Biochemist: The target is a DUF1508 domain-containing protein from an unclassified Apibacter.

Target sequence: MKHSANKKKFYFEIHTDEAELTDLNYRFYFDLIDEKGKILLKSWQFTNKTNCRNGIKTVIRNSKNEDRFEVEKIYDQKWMVRMKTVNSKTIAIIPKEFDTEEEAKNFIEDLKSLTLETPVVDNTKIKN

Starting nanobody, numbered sequentially: QVQLVESGGGLVQPGGSLRLSCAASGSDFSTSLHGWYRQAPGKQRELVAHINFVGITHYADSVKGRFTISRDNAKNTVYLQMNSLKPEDTAVYYCNEYTLKWAGGGRSGGGSDNSWGQGTQVTVSS

This is the structural model for those sequences.
């Protein structure tokens, strides 16, 4: 069997939300970004960077299992994809709204290319 | 409990403008999805405009170029700017919020649910 090596170049980007918009100490999150700079996936929030980095590993592991995704019609002719825990809590959302269920499922297949070698950029670093 | 309160409806002449507002409370507004729907008498409710939490918008073909959806996270408010109004735009307009269930806890740890306002009447007539 032959798999075409499709070189989709994704990277994760860690951010901090130090804005005064939240009453909670959940300040870190990550985005998955494609080669064109579009956000493909946005994570839930974390209280520290270590948990945020572990969250990236969780997303990579869950990306291999279609049962960790929910494909849901959200309004007329639009579909949303979210990544979920076994208890159906959202751990990431795909910002793109899909025109068909099939398009959404094809996008999920593309996410299976994520590995622990996927680059991670930390945009929260303070100089030292 | 999410509560949505619409305002800004009314009677306007063809070609006029209105701005609808939807004030939300009890939700994680900035990480939710928002939309405006409308229902004319004897017709099914239809999507008018939608905005997701990263600002991506979608419009029904019948309103493209005339209506603009926006939101203000600091005020927990969604807006619909309606320009060049036509008699065919006459309907009750409803605000919608789709609240996500997030694993991280806090306010976003609630259920994934659709919430609806009670609606505001828009009438376009001479």
């Amino acid at each position: 069997m032959k798999h075409s090596a499709n070189k989709k170049k994704f990277y994760f980007e860690i951010h901090t939300d130090e804005a005064e918009l939240t009453d909670l100490n959940y300040r870190f999150y990550f985005d998955l970004i494609d080669e064109k700079g579009k956000i493909l996936l946005k994570s839930w929030q974390f209280t520290n960077k270590t948990n945020c980095r572990n969250g990236i590993k969780t997303v990579i592991r869950n990306s291999k299992n279609e049962d960790r995704f929910e494909v849901e019609k959200i309004y007329d002719q639009k579909w949303m994809v979210r990544m979920k825990t076994v208890n159906s809590k959202t751990i990431a959302i795909i910002p793109k709204e899909f025109d068909t269920e099939e398009e959404a499922k094809n996008f999920i297949e593309d996410l299976k290319s994520l590995t622990l070698e996927t680059p991670v950029v930390d945009n929260t670093k303070i100089k030292n | 409990q999410v509560q949505l309160v619409e305002s800004g409806g009314g009677l306007v002449q063809p070609g006029g403008s209105l701005r609808l507002s939807c004030a939300a409370s009890g939700s994680d507004f900035s990480t939710s999805l928002h939309g405006w729907y409308r229902q004319a008498p004897g017709k099914q409710r239809e999507l008018v405009a939608h905005i997701n939490f990263v600002g991506i918008t979608h419009y029904a073909d019948s309103v493209k170029g005339r209506f603009t959806i926006s939101r203000d996270n600091a005020k927990n408010t969604v807006y619909l700017q309606m320009n060049s109004l036509k008699p065919e735009d006459t309907a009750v307009y409803y605000c919608n919020e789709y609240t996500l269930k997030w694993a991280g806890g806090g306010r976003s740890g609630g259920g994934s649910d659709n919430s609806w306002g009670q609606g505001t009447q828009v009438t376009v007539s001479s």

Structural biologist: Every structure and binding effect we discuss is a computed prediction, not a measurement.

Biochemist: The first design changes the binder's H to D at position 58, Y to N at 98 and G to T at 104. H58 rests against target Y75, Y98 hydrogen-bonds to target E72 and touches M80, and G104 grazes target W44. Is this neutral for binding?

Structural biologist: No, it's predicted to be strongly detrimental, and the binder cannot be placed reliably. Losing two contacting rings may matter, but the substitutions can't be judged separately.

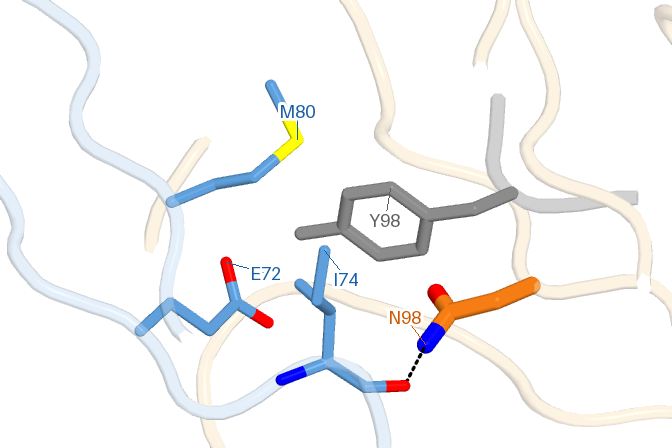
Y to N at position 98 near target E72, I74 and M80, with old side chains gray, new ones orange and target residues blue throughout. Dashes in these pictures mark polar contacts in a single prediction; the description keeps to bonds found in a majority of the models.

Biochemist: What happens to affinity with only H to Q at position 58, in CDR2 against target Y75?

Structural biologist: Predicted affinity falls, and the binding mode is again uncertain. Glutamine may be a poorer partner for tyrosine than histidine's flat ring. The start remains the running best.

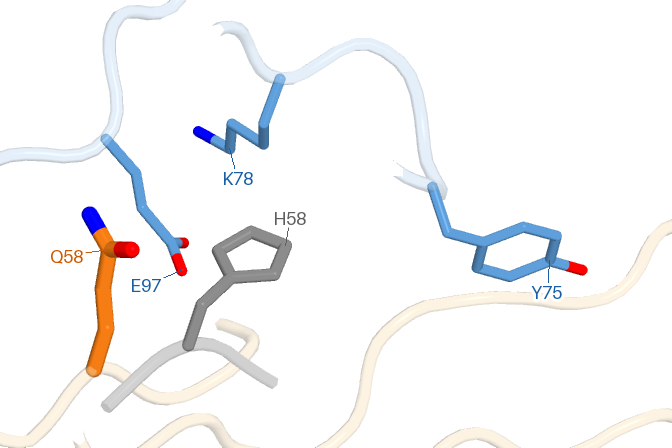
H to Q at position 58, with target Y75, K78 and E97.

Biochemist: Classify T to R at position 31 with L to F at 100. T31, in CDR1, has no lasting contact, while L100, in CDR3, lies against target M80 and I93.

Structural biologist: Strongly affinity-enhancing in the model, so this becomes the running best. R31 hydrogen-bonds to the target's S43 backbone and lies along Q45. F100 keeps both contacts and adds target R82. Binder A103 gains target W44, though H58 leaves Y75. Longer reach and a broader hydrophobic face could both contribute.

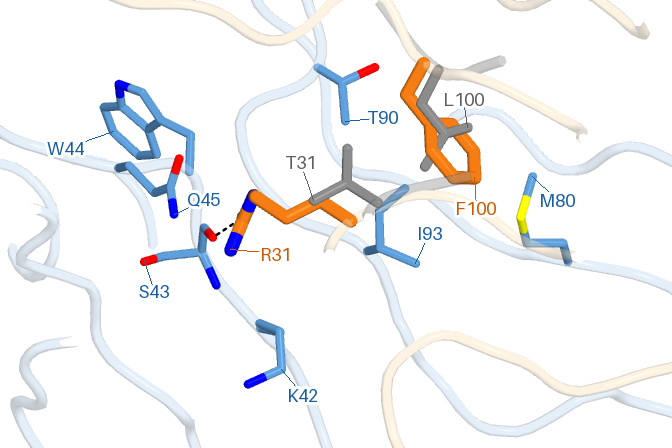
T to R at position 31 and L to F at 100, with target S43, Q45, M80 and I93.

Biochemist: Is R to I at position 31, the residue meeting target S43 and Q45, neutral?

Structural biologist: No, it's predicted to be detrimental. I31 touches target W44 instead, while binder A103 loses that contact. Isoleucine's side chain cannot hydrogen-bond, so this loop probably suits arginine's long, polar reach better.

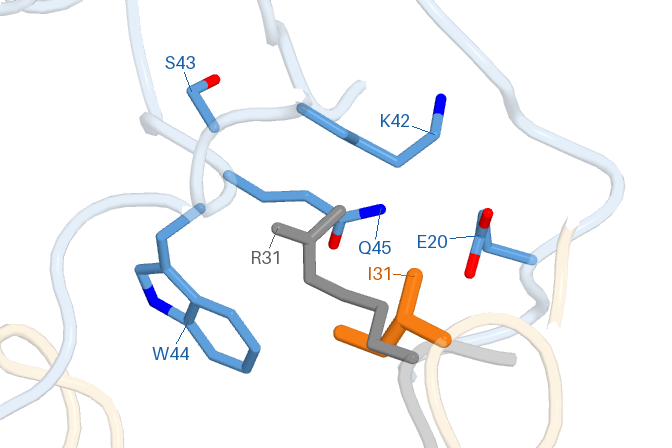
R to I at position 31, with target S43, W44 and Q45.

Biochemist: Back on the running best, take R to D at position 31, N to T at 52 and Y to F at 98. R31 meets target S43 and Q45, N52 bonds to the target's P95 backbone, and Y98 contacts target E72, I74 and M80. What happens to affinity?

Structural biologist: Predicted affinity falls sharply, with no dependable placement. Three hydrogen-bonding side chains change together and one charge reverses, so the cause is unresolved.

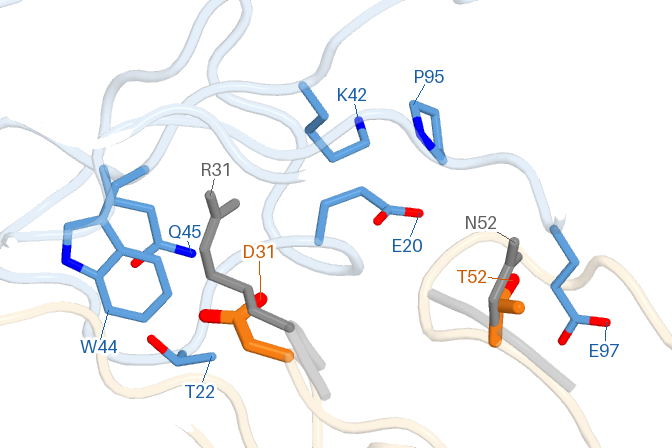
R to D at position 31 and N to T at 52, with target W44, Q45, P95 and E97.

Biochemist: How would you classify G to D at position 105, a CDR3 residue without a persistent contact?

Structural biologist: Affinity-enhancing by prediction, and it carries forward. D105 forms a salt bridge with target K89. The backbones of binder R107 and G109 also bond to K89, and that of G111 to the target's S88 backbone. The charge pair probably anchors this flexible, glycine-rich stretch.

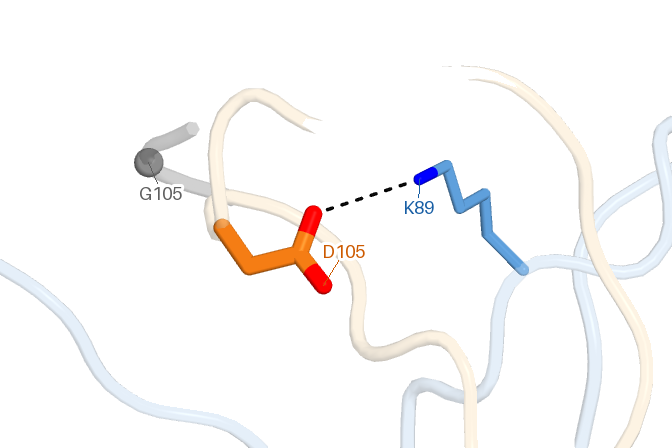
G to D at position 105, with target K89.

Biochemist: Is D to N at position 28 with F to Y at 100 neutral? D28 has no regular partner, and F100 sits against target M80, R82 and I93.

Structural biologist: No, the model finds it detrimental. N28 bonds to target Q45 and Y100 reaches target T90, but both Y100 and Y98 lose target M80. The added hydroxyl may suit that greasy spot poorly, though position 28 could also be responsible.

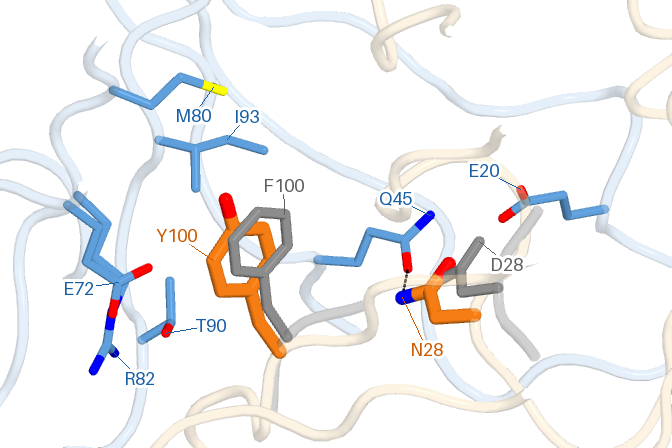
D to N at position 28 and F to Y at 100, with target Q45, M80, R82, T90 and I93.

Biochemist: What does V to F at position 54 do to affinity? This CDR2 valine touches target P95.

Structural biologist: Predicted affinity drops steeply. F54 spreads across target K42, I93 and P95, while neighboring binder F53 loses P95. In this setting, the two rings may compete for one surface.

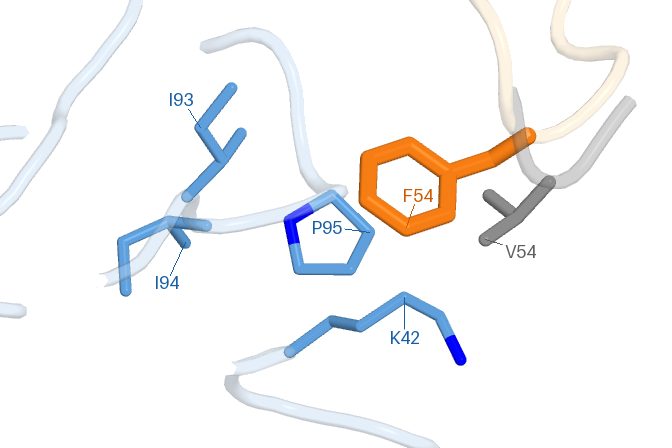
V to F at position 54, with target K42, I93 and P95.

Biochemist: Classify V to F at position 54 plus Y to H at 98. In the running best, V54 touches target P95, and Y98 meets target E72 and M80.

Structural biologist: Affinity-reducing in the model, though less severely than F54 alone. H98 keeps the E72 bond but loses M80, and F54 covers target K42 and P95. Binder R31, N52 and F53 each lose a contact. None of this explains the milder drop.

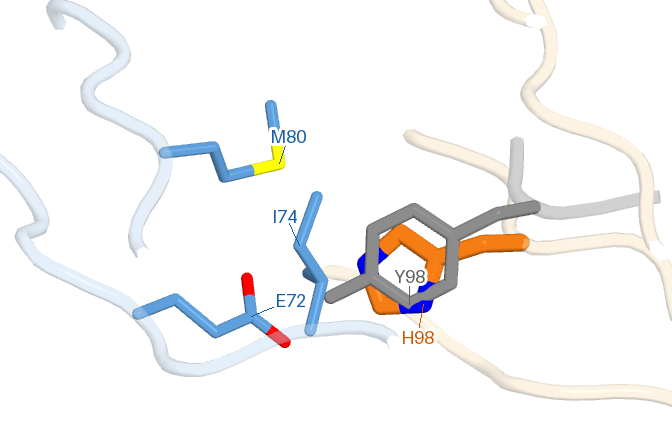
Y to H at position 98, with target E72, I74 and M80.

Biochemist: Consider F to I at position 100, R to W at 107 and G to Y at 109. F100 touches target M80, R82 and I93, and the other two bond to target K89 through their backbones. Neutral?

Structural biologist: No, it's predicted to be very detrimental, and no trustworthy arrangement emerges. Bulky rings might disturb the CDR3 loop, or isoleucine might cover too little surface.

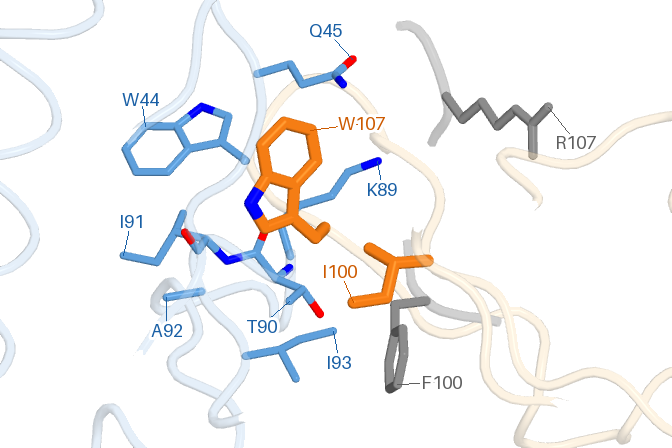
F to I at position 100 and R to W at 107, laid onto the earlier design's pose, with target W44, K89, T90 and I93.

Biochemist: What happens to affinity with V to F at position 54 and K to N at 101? V54 touches target P95, and K101 pairs backbone to backbone with target T90.

Structural biologist: Computed affinity falls a long way. N101 keeps that pairing and bonds to target K89, but binder D105 and G109 lose K89. F54 again takes P95 from F53. Since F54 alone is so costly, the effect of N101 is unclear.

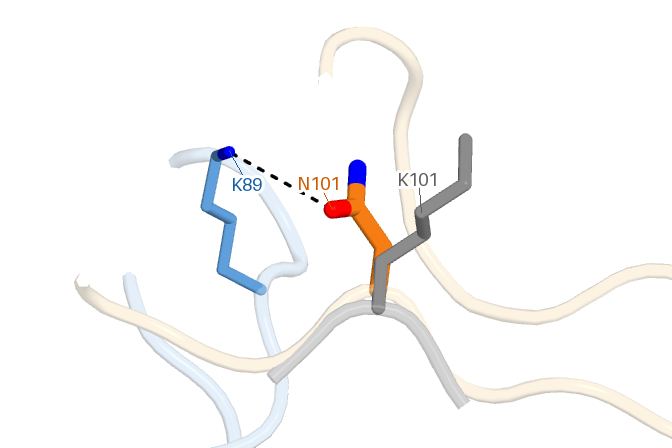
K to N at position 101, with target K89.

Biochemist: Classify N to T at position 52, V to F at 54 and T to S at 99. N52 bonds to the target's P95 backbone, V54 touches P95, and T99 has no stable contact.

Structural biologist: Affinity-enhancing by prediction, making it the running best. T52 only brushes target E97, and S99 still has no steady partner. F54 now lies against target M80, P95 and K96, while binder L33 gains M80 and I56 gains E97. F53 still loses P95, and Y98 loses M80. Perhaps giving up the N52 bond lets CDR2 seat the ring differently, but no substitution can claim the credit alone.

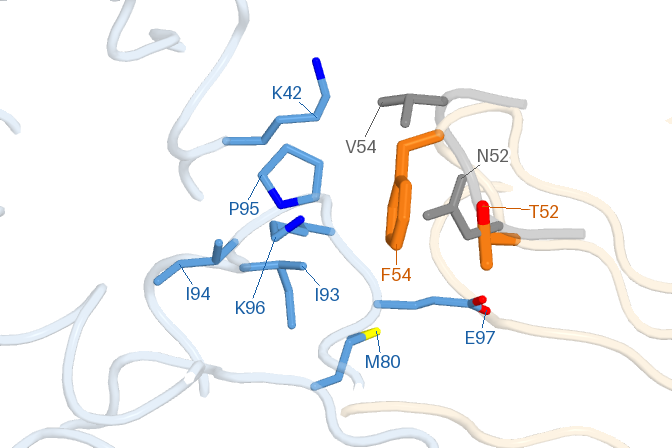
N to T at position 52 and V to F at 54, with target M80, P95, K96 and E97.

Biochemist: On that design, is R to T at position 31 with Y to H at 98 neutral? R31 lies along target Q45, and Y98 bonds to target E72 and touches I74.

Structural biologist: No, it's predicted to be heavily detrimental. T31 makes no lasting contact, and H98 keeps E72 but loses I74. Either shorter side chain could be responsible.

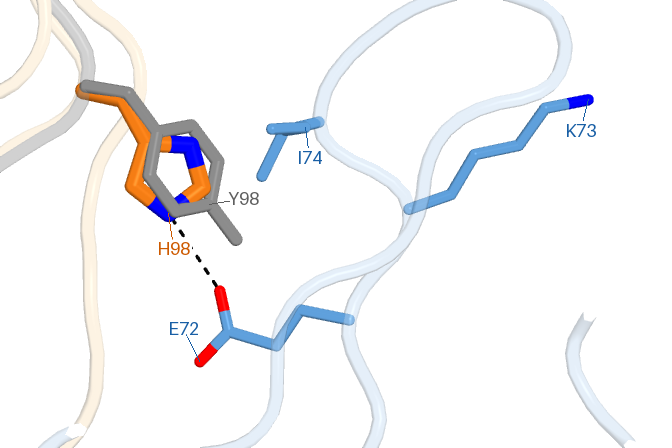
Y to H at position 98, with target E72, K73 and I74.

Biochemist: What happens to affinity with R to T at position 31 and D to G at 105? They currently meet target Q45 and K89, respectively.

Structural biologist: Predicted affinity falls markedly. T31 loses Q45, and G105 merely skims target W44 and Q45. The salt bridge goes, along with G109's bond to K89. That fits the earlier single substitutions, which favor both arginine and aspartate.

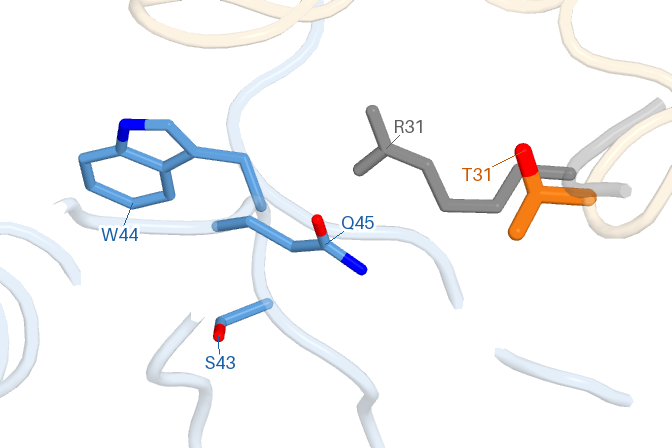
R to T at position 31, with target S43, W44 and Q45.

Biochemist: Classify R to K at position 31 with Y to D at 98. R31 touches target Q45, and Y98 meets target E72 and I74.

Structural biologist: Strongly affinity-reducing in the model, with the placement left uncertain. Aspartate removes the ring and may repel E72, so we can't tell whether lysine could replace arginine.

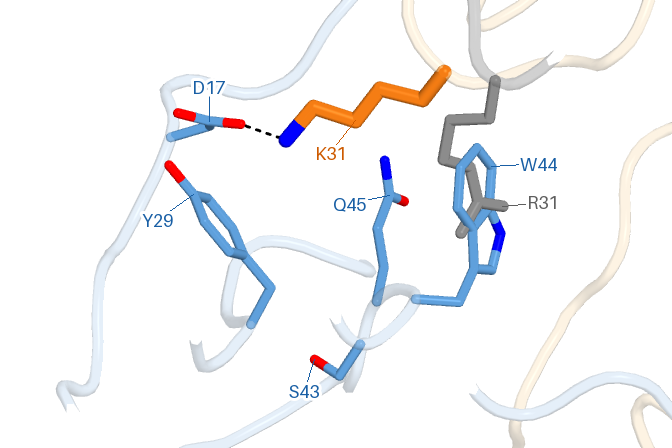
R to K at position 31, with target S43, W44 and Q45.

Biochemist: Which design is best overall?

Structural biologist: The one carrying R31, T52, F54, S99, F100 and D105. It is predicted to bind far better than the start, with a confidently modelled interface.

Final sequence: QVQLVESGGGLVQPGGSLRLSCAASGSDFSRSLHGWYRQAPGKQRELVAHITFFGITHYADSVKGRFTISRDNAKNTVYLQMNSLKPEDTAVYYCNEYSFKWAGDGRSGGGSDNSWGQGTQVTVSS

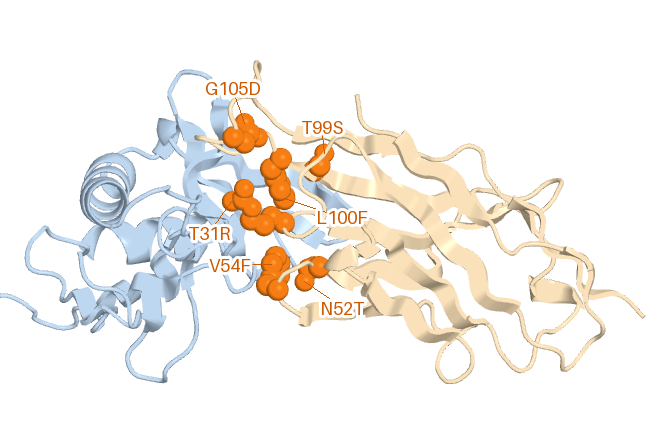
The final complex, with the target pale blue, the binder pale orange and side chains differing from the start as orange spheres.

Biochemist: What does this target want from a binder?

Structural biologist: The predictions favor a CDR3 that pairs with the target's T90 backbone through K101 and A103, flanked by aromatic rings. F100 covers target M80, R82 and I93, W102 meets W44 and I93, and Y98 bonds to E72. They also favor an acid at position 105 for target K89, and arginine at 31 for the loop around target Q45.

Elsewhere, binder L47, H50 and H58 gather around target Y75, and F53 covers target K42 and I93. Phenylalanine at 54 is favored only in the design that also has T52 and S99.

The predictions argue against F54 alone, isoleucine at 31 and glutamine at 58. Replacing Y98 or F100, or putting bulky rings at 107 and 109, also looks risky, though that evidence comes only from combined substitutions.